Student: How does a binder grip a mostly helical surface where tyrosines and leucines lie among acids and lysines? That is the problem posed by this (2Fe-2S) ferredoxin domain-containing protein from Bacteroidota.

The target sequence: MNIKVCVGSSCHLKGSYDVIEVFKEILKKYDVEDLVDLQASFCLGFCSQGVTVKADDLDEPTVKQIGKDELFIHNVNKDNAEELFAKEIYPLLNLK

The starting nanobody: QVQLQESGGGLVQAGGSLRLSCAKSGRRPVLLNMGWFRQAPGKEREFVAAIRLLDGSTNYADSVKGRFTILRDKGMNTAYLQMNSLEPEDTAVYYCAADPQYDAGPEDFNFWGQGTQVTVSS

A model of the two together, with the target as the first chain:
Amino acid sequence: MNIKVCVGSSCHLKGSYDVIEVFKEILKKYDVEDLVDLQASFCLGFCSQGVTVKADDLDEPTVKQIGKDELFIHNVNKDNAEELFAKEIYPLLNLK
Amino acid sequence: QVQLQESGGGLVQAGGSLRLSCAKSGRRPVLLNMGWFRQAPGKEREFVAAIRLLDGSTNYADSVKGRFTILRDKGMNTAYLQMNSLEPEDTAVYYCAADPQYDAGPEDFNFWGQGTQVTVSS
Repeated sequence: MNIKVCVGSSCHLKGSYDVIEVFKEILKKYDVEDLVDLQASFCLGFCSQGVTVKADDLDEPTVKQIGKDELFIHNVNKDNAEELFAKEIYPLLNLK
Repeated sequence: QVQLQESGGGLVQAGGSLRLSCAKSGRRPVLLNMGWFRQAPGKEREFVAAIRLLDGSTNYADSVKGRFTILRDKGMNTAYLQMNSLEPEDTAVYYCAADPQYDAGPEDFNFWGQGTQVTVSS
């Protein structure tokens, strides 16, 4: 799985890097650093929706389950990142 | 493997108090909900209380509201059940339960402890 933090237009740059740092700590806390590749990425067209995070490179069972091959999460900040990860991303990791 | 271990059960007089603890061991999965269930002899296991570990939101069975309090530690490894104003009807085996799901209802718990006996004498 890839987690991409959008580092789009200058209006979100500082907030995007704070989100990247928080996600590094989240992946360590949840013991899933080996399952996730955390990246910065450009996601044009989402500036009005705050910091956007994309999950992609999903396995076939997950794509069938959610009916799409990527997931967008908007308005991410350092205060809500863990709740959004726990709710939207963590269930998509196949932990056996 | 994730394992749950209860402690703090025992014998107590009616009107008394006990605190149960549940400790998680193991690395994966991270548990996001913890709760307590109980089973009296000859009865079905019933929900008692649950807490969401990230935000501390709680849910209680009507039979224990105002008497029991579920608590968590900040490390997300331990939940507690403070039981006050105990009645003989509270006598049961108390089970810790937990789940990695963010929104877990009483029927969604997949990890279980061995149980601890609570006996309330009149």

Tutor: It has to cover greasy patches while accommodating the charges around them. Every structure and outcome here is a computed prediction, not a measurement. Numbering runs sequentially along each chain, with no antibody scheme.

Student: The binder's CDR3 Tyr102 hydrogen-bonds to the target's Glu83 and rests against Glu83, Ala86 and Lys87. If I introduce Y102K, does predicted binding go down?

Tutor: Yes, it drops sharply, and no reliable pose emerges. Lysine could pair with the acid, but probably cannot replace the ring's broad surface.

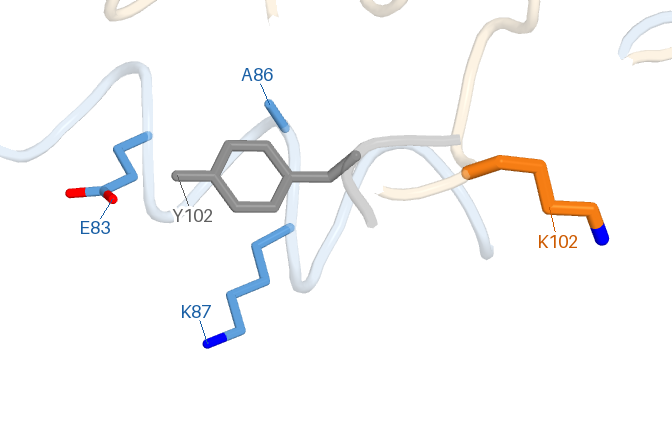
Y102K overlaid on the earlier pose near target Glu83, Ala86 and Lys87, with the old side chain gray, the new orange and target residues blue. Throughout, dashed lines are the polar contacts of just the one model drawn; some don't hold up in repeat predictions, and the text doesn't count them.

Student: The binder's CDR1 Val30 touches target Tyr30 and Tyr90, with a backbone hydrogen bond to Tyr90, while CDR3 Pro100 only grazes Tyr90. Is V30Y+P100I predicted to bind more tightly?

Tutor: Yes, and it becomes the running best. The binder's new Tyr30 lies against target Lys29 and Tyr30, keeping the backbone bond, and Ile100 reaches Tyr90 and Leu95. Fuller hydrophobic coverage probably helps, though neither replacement can take sole credit.

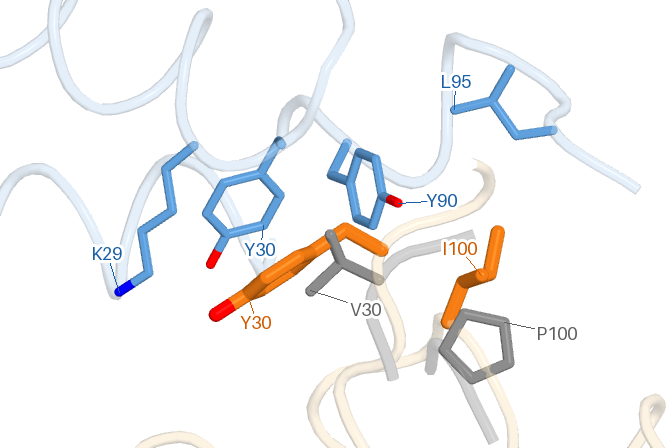
V30Y+P100I with target Lys29, Tyr30, Tyr90 and Leu95.

Student: Is Y30F+I100P, which changes both residues making those new contacts, bad news for predicted binding?

Tutor: Yes, it's bad news. Phe30 keeps the tyrosine's contacts and adds packing on target Tyr90, but Pro100 gives up Leu95 and hardly meets Tyr90. That suggests isoleucine matters, although the missing hydroxyl could contribute too.

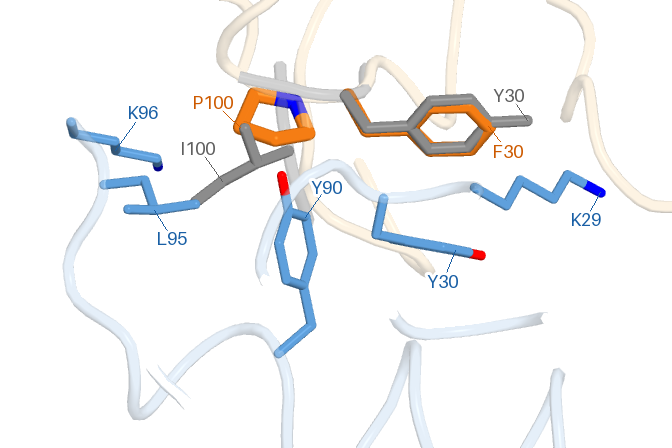
Y30F+I100P with target Lys29, Tyr30, Tyr90 and Leu95.

Student: The binder's CDR1 Leu32 sits against target Tyr30, Ala86 and Tyr90. L32I would impair recognition. True?

Tutor: Not true; predicted recognition stays steady. Ile32 loses Ala86 but holds both tyrosines, so a similarly sized aliphatic group seems adequate. The running best keeps leucine.

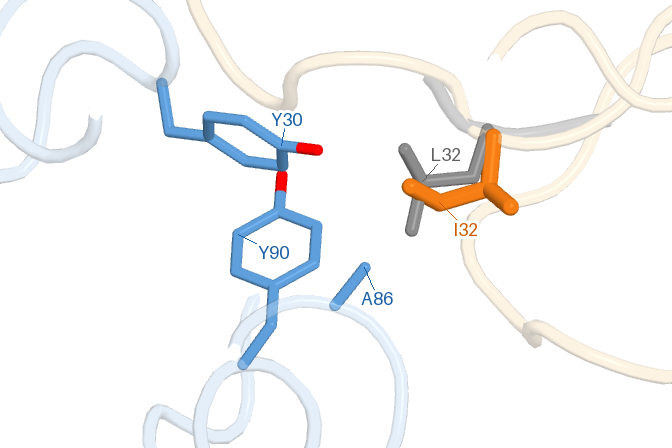
L32I with target Tyr30, Ala86 and Tyr90.

Student: The binder's Leu32 and Ile100 share target Tyr90, and Ile100 also covers Leu95. Is L32G+I100M bad news?

Tutor: Yes, predicted binding suffers badly, leaving no dependable pose. Glycine plausibly empties the space beside the target's tyrosines, but methionine's part cannot be separated out.

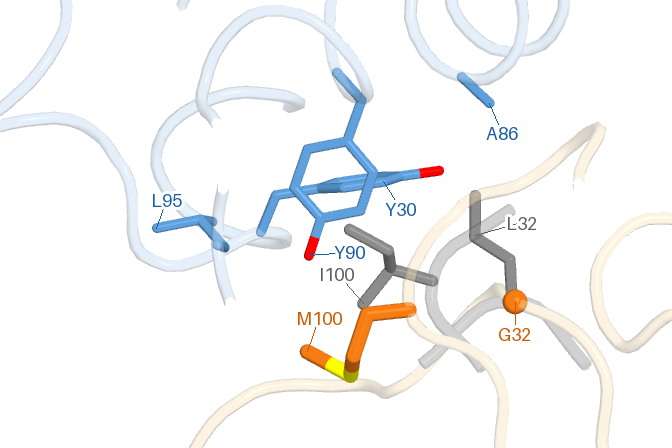
L32G+I100M overlaid on the earlier pose near target Tyr30, Ala86, Tyr90 and Leu95.

Student: The binder's CDR1 Leu31 has no lasting target contact. Is L31F expected to keep, gain or lose binding?

Tutor: Likely to gain, and it becomes the running best. Phe31 makes no lasting contact either, though the binder's Arg28 now reaches target Leu95. The ring may settle the loop, but the contacts don't establish that.

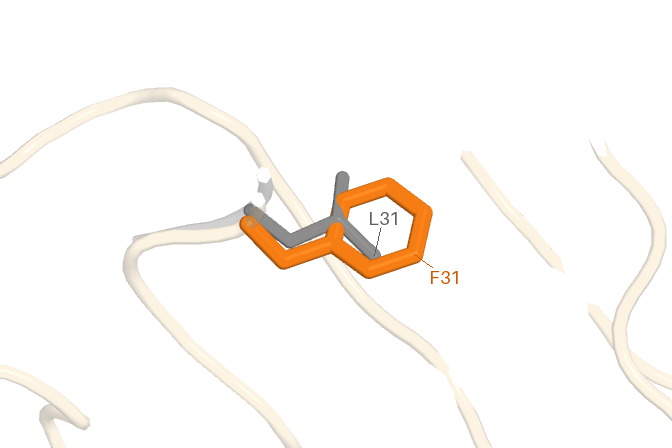
L31F, with no target residue near enough to draw.

Student: The binder's Tyr30 lies against target Lys29 and Tyr30. If I introduce Y30K, does predicted binding go down?

Tutor: Yes, steeply. Lys30 keeps target Tyr30 and the backbone bond but loses Lys29, while the binder's Arg28 and Ile100 both leave Leu95. Losing the ring and putting a positive charge near Lys29 could both hurt.

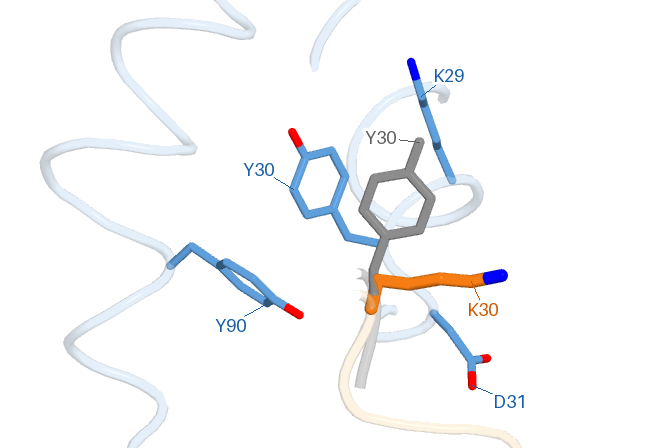
Y30K with target Lys29, Tyr30, Asp31 and Tyr90.

Student: Take that same binder tyrosine together with Ile100, which touches target Tyr90 and Leu95. Is Y30A+I100P predicted to bind more tightly than the running best?

Tutor: No; it is much weaker. Ala30 touches both target tyrosines but misses Lys29, and Pro100 only brushes Tyr90. The binder's Met76 picks up Lys29, apparently too little to offset two smaller side chains.

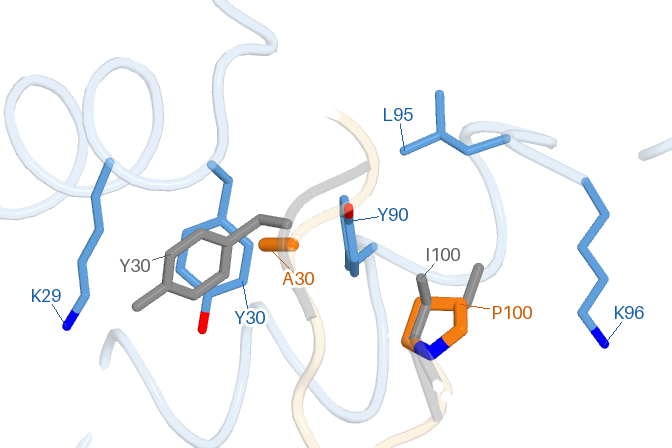
Y30A+I100P with target Lys29, Tyr30, Tyr90 and Leu95.

Student: The binder's CDR3 Asp99 makes no persistent target contact. Is D99S bad news for predicted binding?

Tutor: No, it's good news, and this mutant becomes the running best. Ser99 makes no persistent contact either, so the contacts offer no explanation. Removing the charge might favor a suitable loop shape.

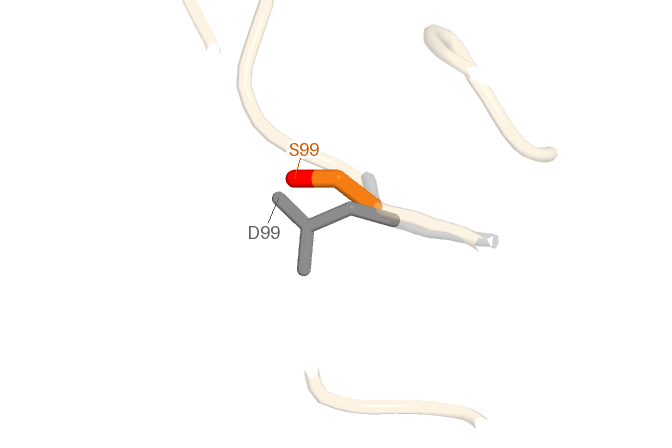
D99S, with no target residue near enough to draw.

Student: The binder's Tyr102 still bonds to target Glu83 and covers Ala86 and Lys87. Y102R would impair recognition. True?

Tutor: True, predicted recognition is impaired. Arg102 forms a salt bridge with Glu83 and still touches Ala86 and Lys87, but no longer packs against Glu83. With both lysine and arginine falling short, this spot seems to prefer a neutral ring, perhaps because Lys87 repels positive charge.

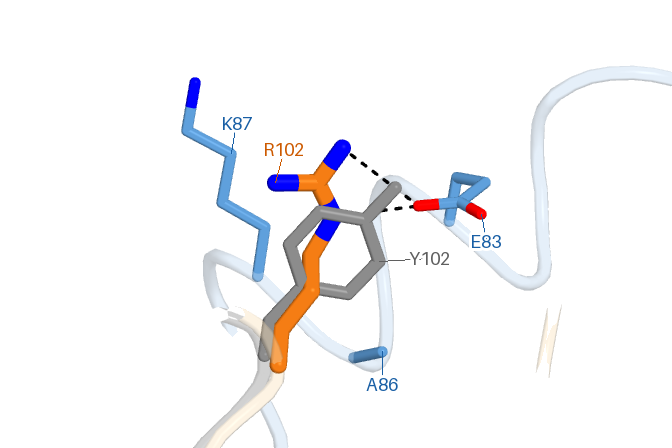
Y102R with target Glu83, Ala86 and Lys87.

Student: The binder's CDR3 Phe111 leans on target Lys96. Is F111D bad news?

Tutor: Yes, predicted binding suffers. Asp111 forms no stable contact despite its complementary charge, and the binder's Arg28 and Pro29 lose Leu95. The ring probably uses the lysine's hydrocarbon stem and supports neighboring contacts.

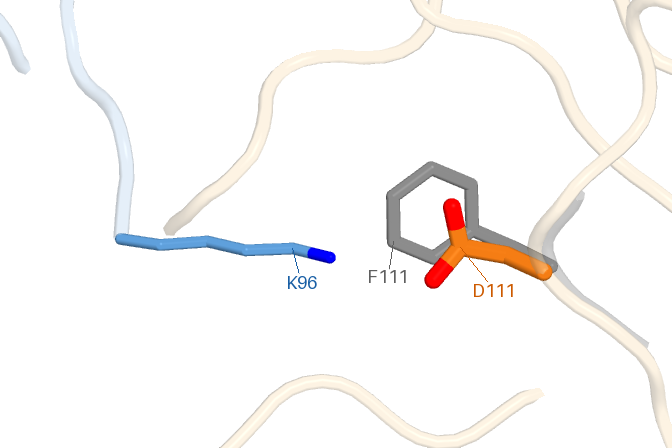
F111D with target Lys96.

Student: With Ser99 in place, the binder's Tyr30 keeps its contacts and Ile100 rests on target Leu95. Is Y30A+I100P now expected to keep, gain or lose binding?

Tutor: Likely to lose it. Again Ala30 misses target Lys29 and Pro100 misses Leu95. The binder's Pro29, Leu32 and Leu54 also shed contacts, suggesting that the pair loosens the wider interface.

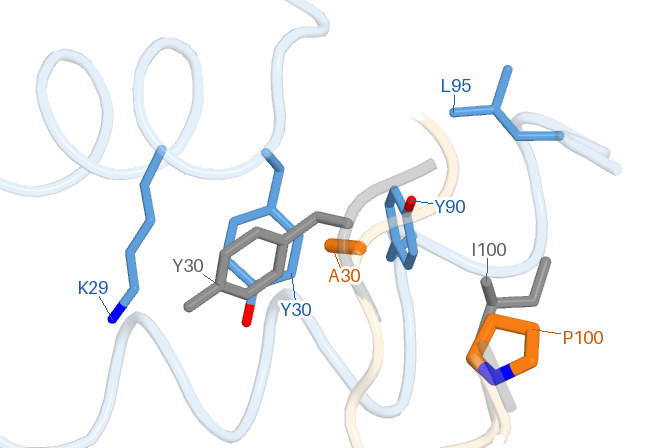
Y30A+I100P with target Lys29, Tyr30, Tyr90 and Leu95.

Student: The binder's CDR1 Arg28 forms salt bridges with target Asp31 and Asp34, hydrogen-bonds to Asp31's backbone and touches Leu35 and Leu95. Its CDR3 Asp103 just skims Lys87. If I introduce R28Y+D103A, does predicted binding go down?

Tutor: Yes, it drops. Tyr28 retains only Leu95, and Ala103 has no regular partner. The lost salt bridges are the likelier cause, though this mutant doesn't isolate them.

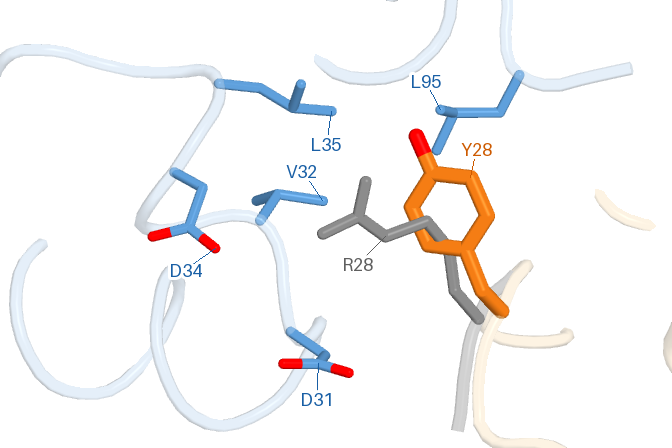
R28Y with target Asp31, Asp34, Leu35 and Leu95.

Student: Back to the binder's Leu32, against target Tyr30, Ala86 and Tyr90. Is L32Y predicted to bind more tightly than the running best?

Tutor: No; it is far weaker. Tyr32 touches the same residues, but the binder's Tyr30 loses Lys29, Leu54 loses Glu83, and Ile100 trades Leu95 for Tyr90. The ring may be too bulky for a space that accepts leucine or isoleucine.

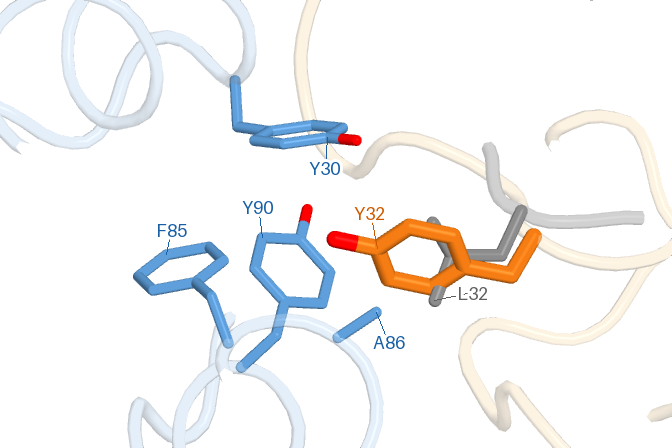
L32Y with target Tyr30, Phe85, Ala86 and Tyr90.

Student: The binder's CDR2 Leu54 touches target Glu82 and Glu83. Is L54V bad news for predicted binding?

Tutor: No, neither good nor bad. Val54 reaches both glutamates, so the extra length seems dispensable. The running best is unchanged.

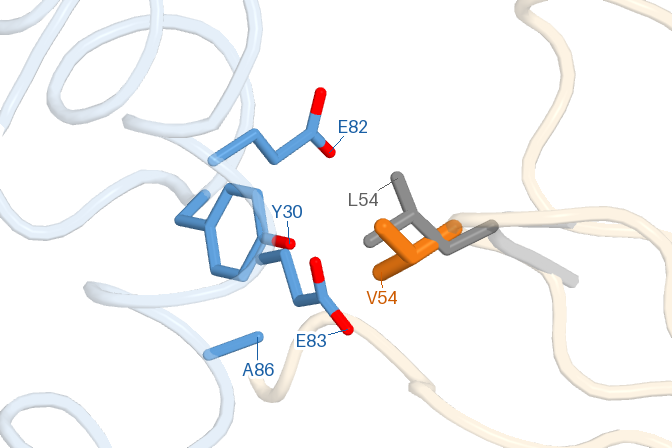
L54V with target Glu82, Glu83 and Ala86.

Student: The binder's Tyr30 covers target Lys29 and Tyr30, and its Ile100 covers Leu95. Y30S+I100D would impair recognition. True?

Tutor: True, predicted recognition is severely impaired. Ser30 keeps the backbone bond but loses Lys29. Asp100 leaves Leu95 for a salt bridge with Lys96, which the binder's Phe111 no longer touches. The new ion pair apparently cannot repay the packing lost across this double mutant.

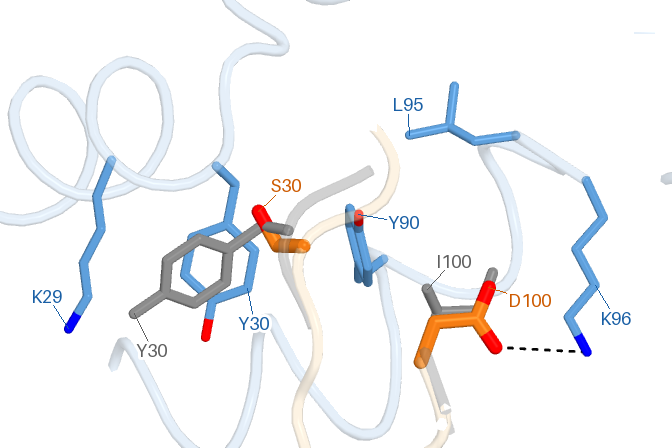
Y30S+I100D with target Lys29, Tyr30, Tyr90, Leu95 and Lys96.

Student: Which design comes out best overall?

Tutor: The one carrying V30Y+L31F+D99S+P100I. It is predicted to bind far better than the start, with a confidently modelled interface.

Its sequence: QVQLQESGGGLVQAGGSLRLSCAKSGRRPYFLNMGWFRQAPGKEREFVAAIRLLDGSTNYADSVKGRFTILRDKGMNTAYLQMNSLEPEDTAVYYCAASIQYDAGPEDFNFWGQGTQVTVSS

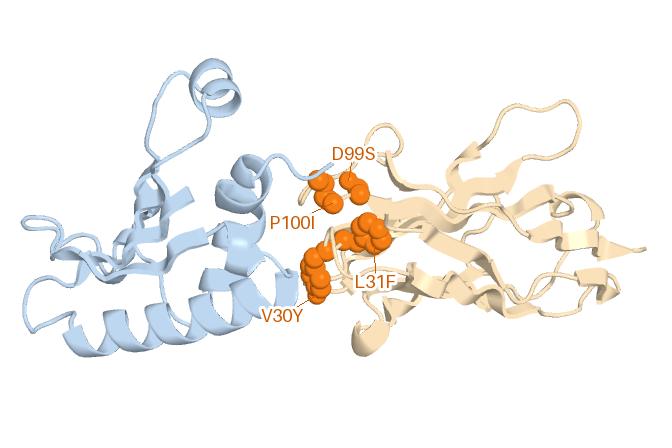
The final complex, with the target pale blue, the binder pale orange and side chains differing from the start as orange spheres.

Student: So what does this target want from a binder?

Tutor: The predictions favor hydrophobic cover over the target's Tyr30, Tyr90 and Leu95. On the binder, that means tyrosine at 30, a medium aliphatic side chain at 32, and isoleucine at 100 alongside Pro29. They favor rings at 102, against target Glu83, Ala86 and Lys87, and at 111, against Lys96.

Charge appears useful where the binder's Arg27 and Arg28 meet the acidic patch of target Asp31 and Asp34. Binder position 54 accepts leucine or valine, and Phe31 and Ser99 seem to help indirectly.

The predictions disfavor a bulky ring at 32, shrinking 30 and 100 together, and trading the rings at 30, 102 or 111 for charged side chains, even when an opposite charge lies nearby.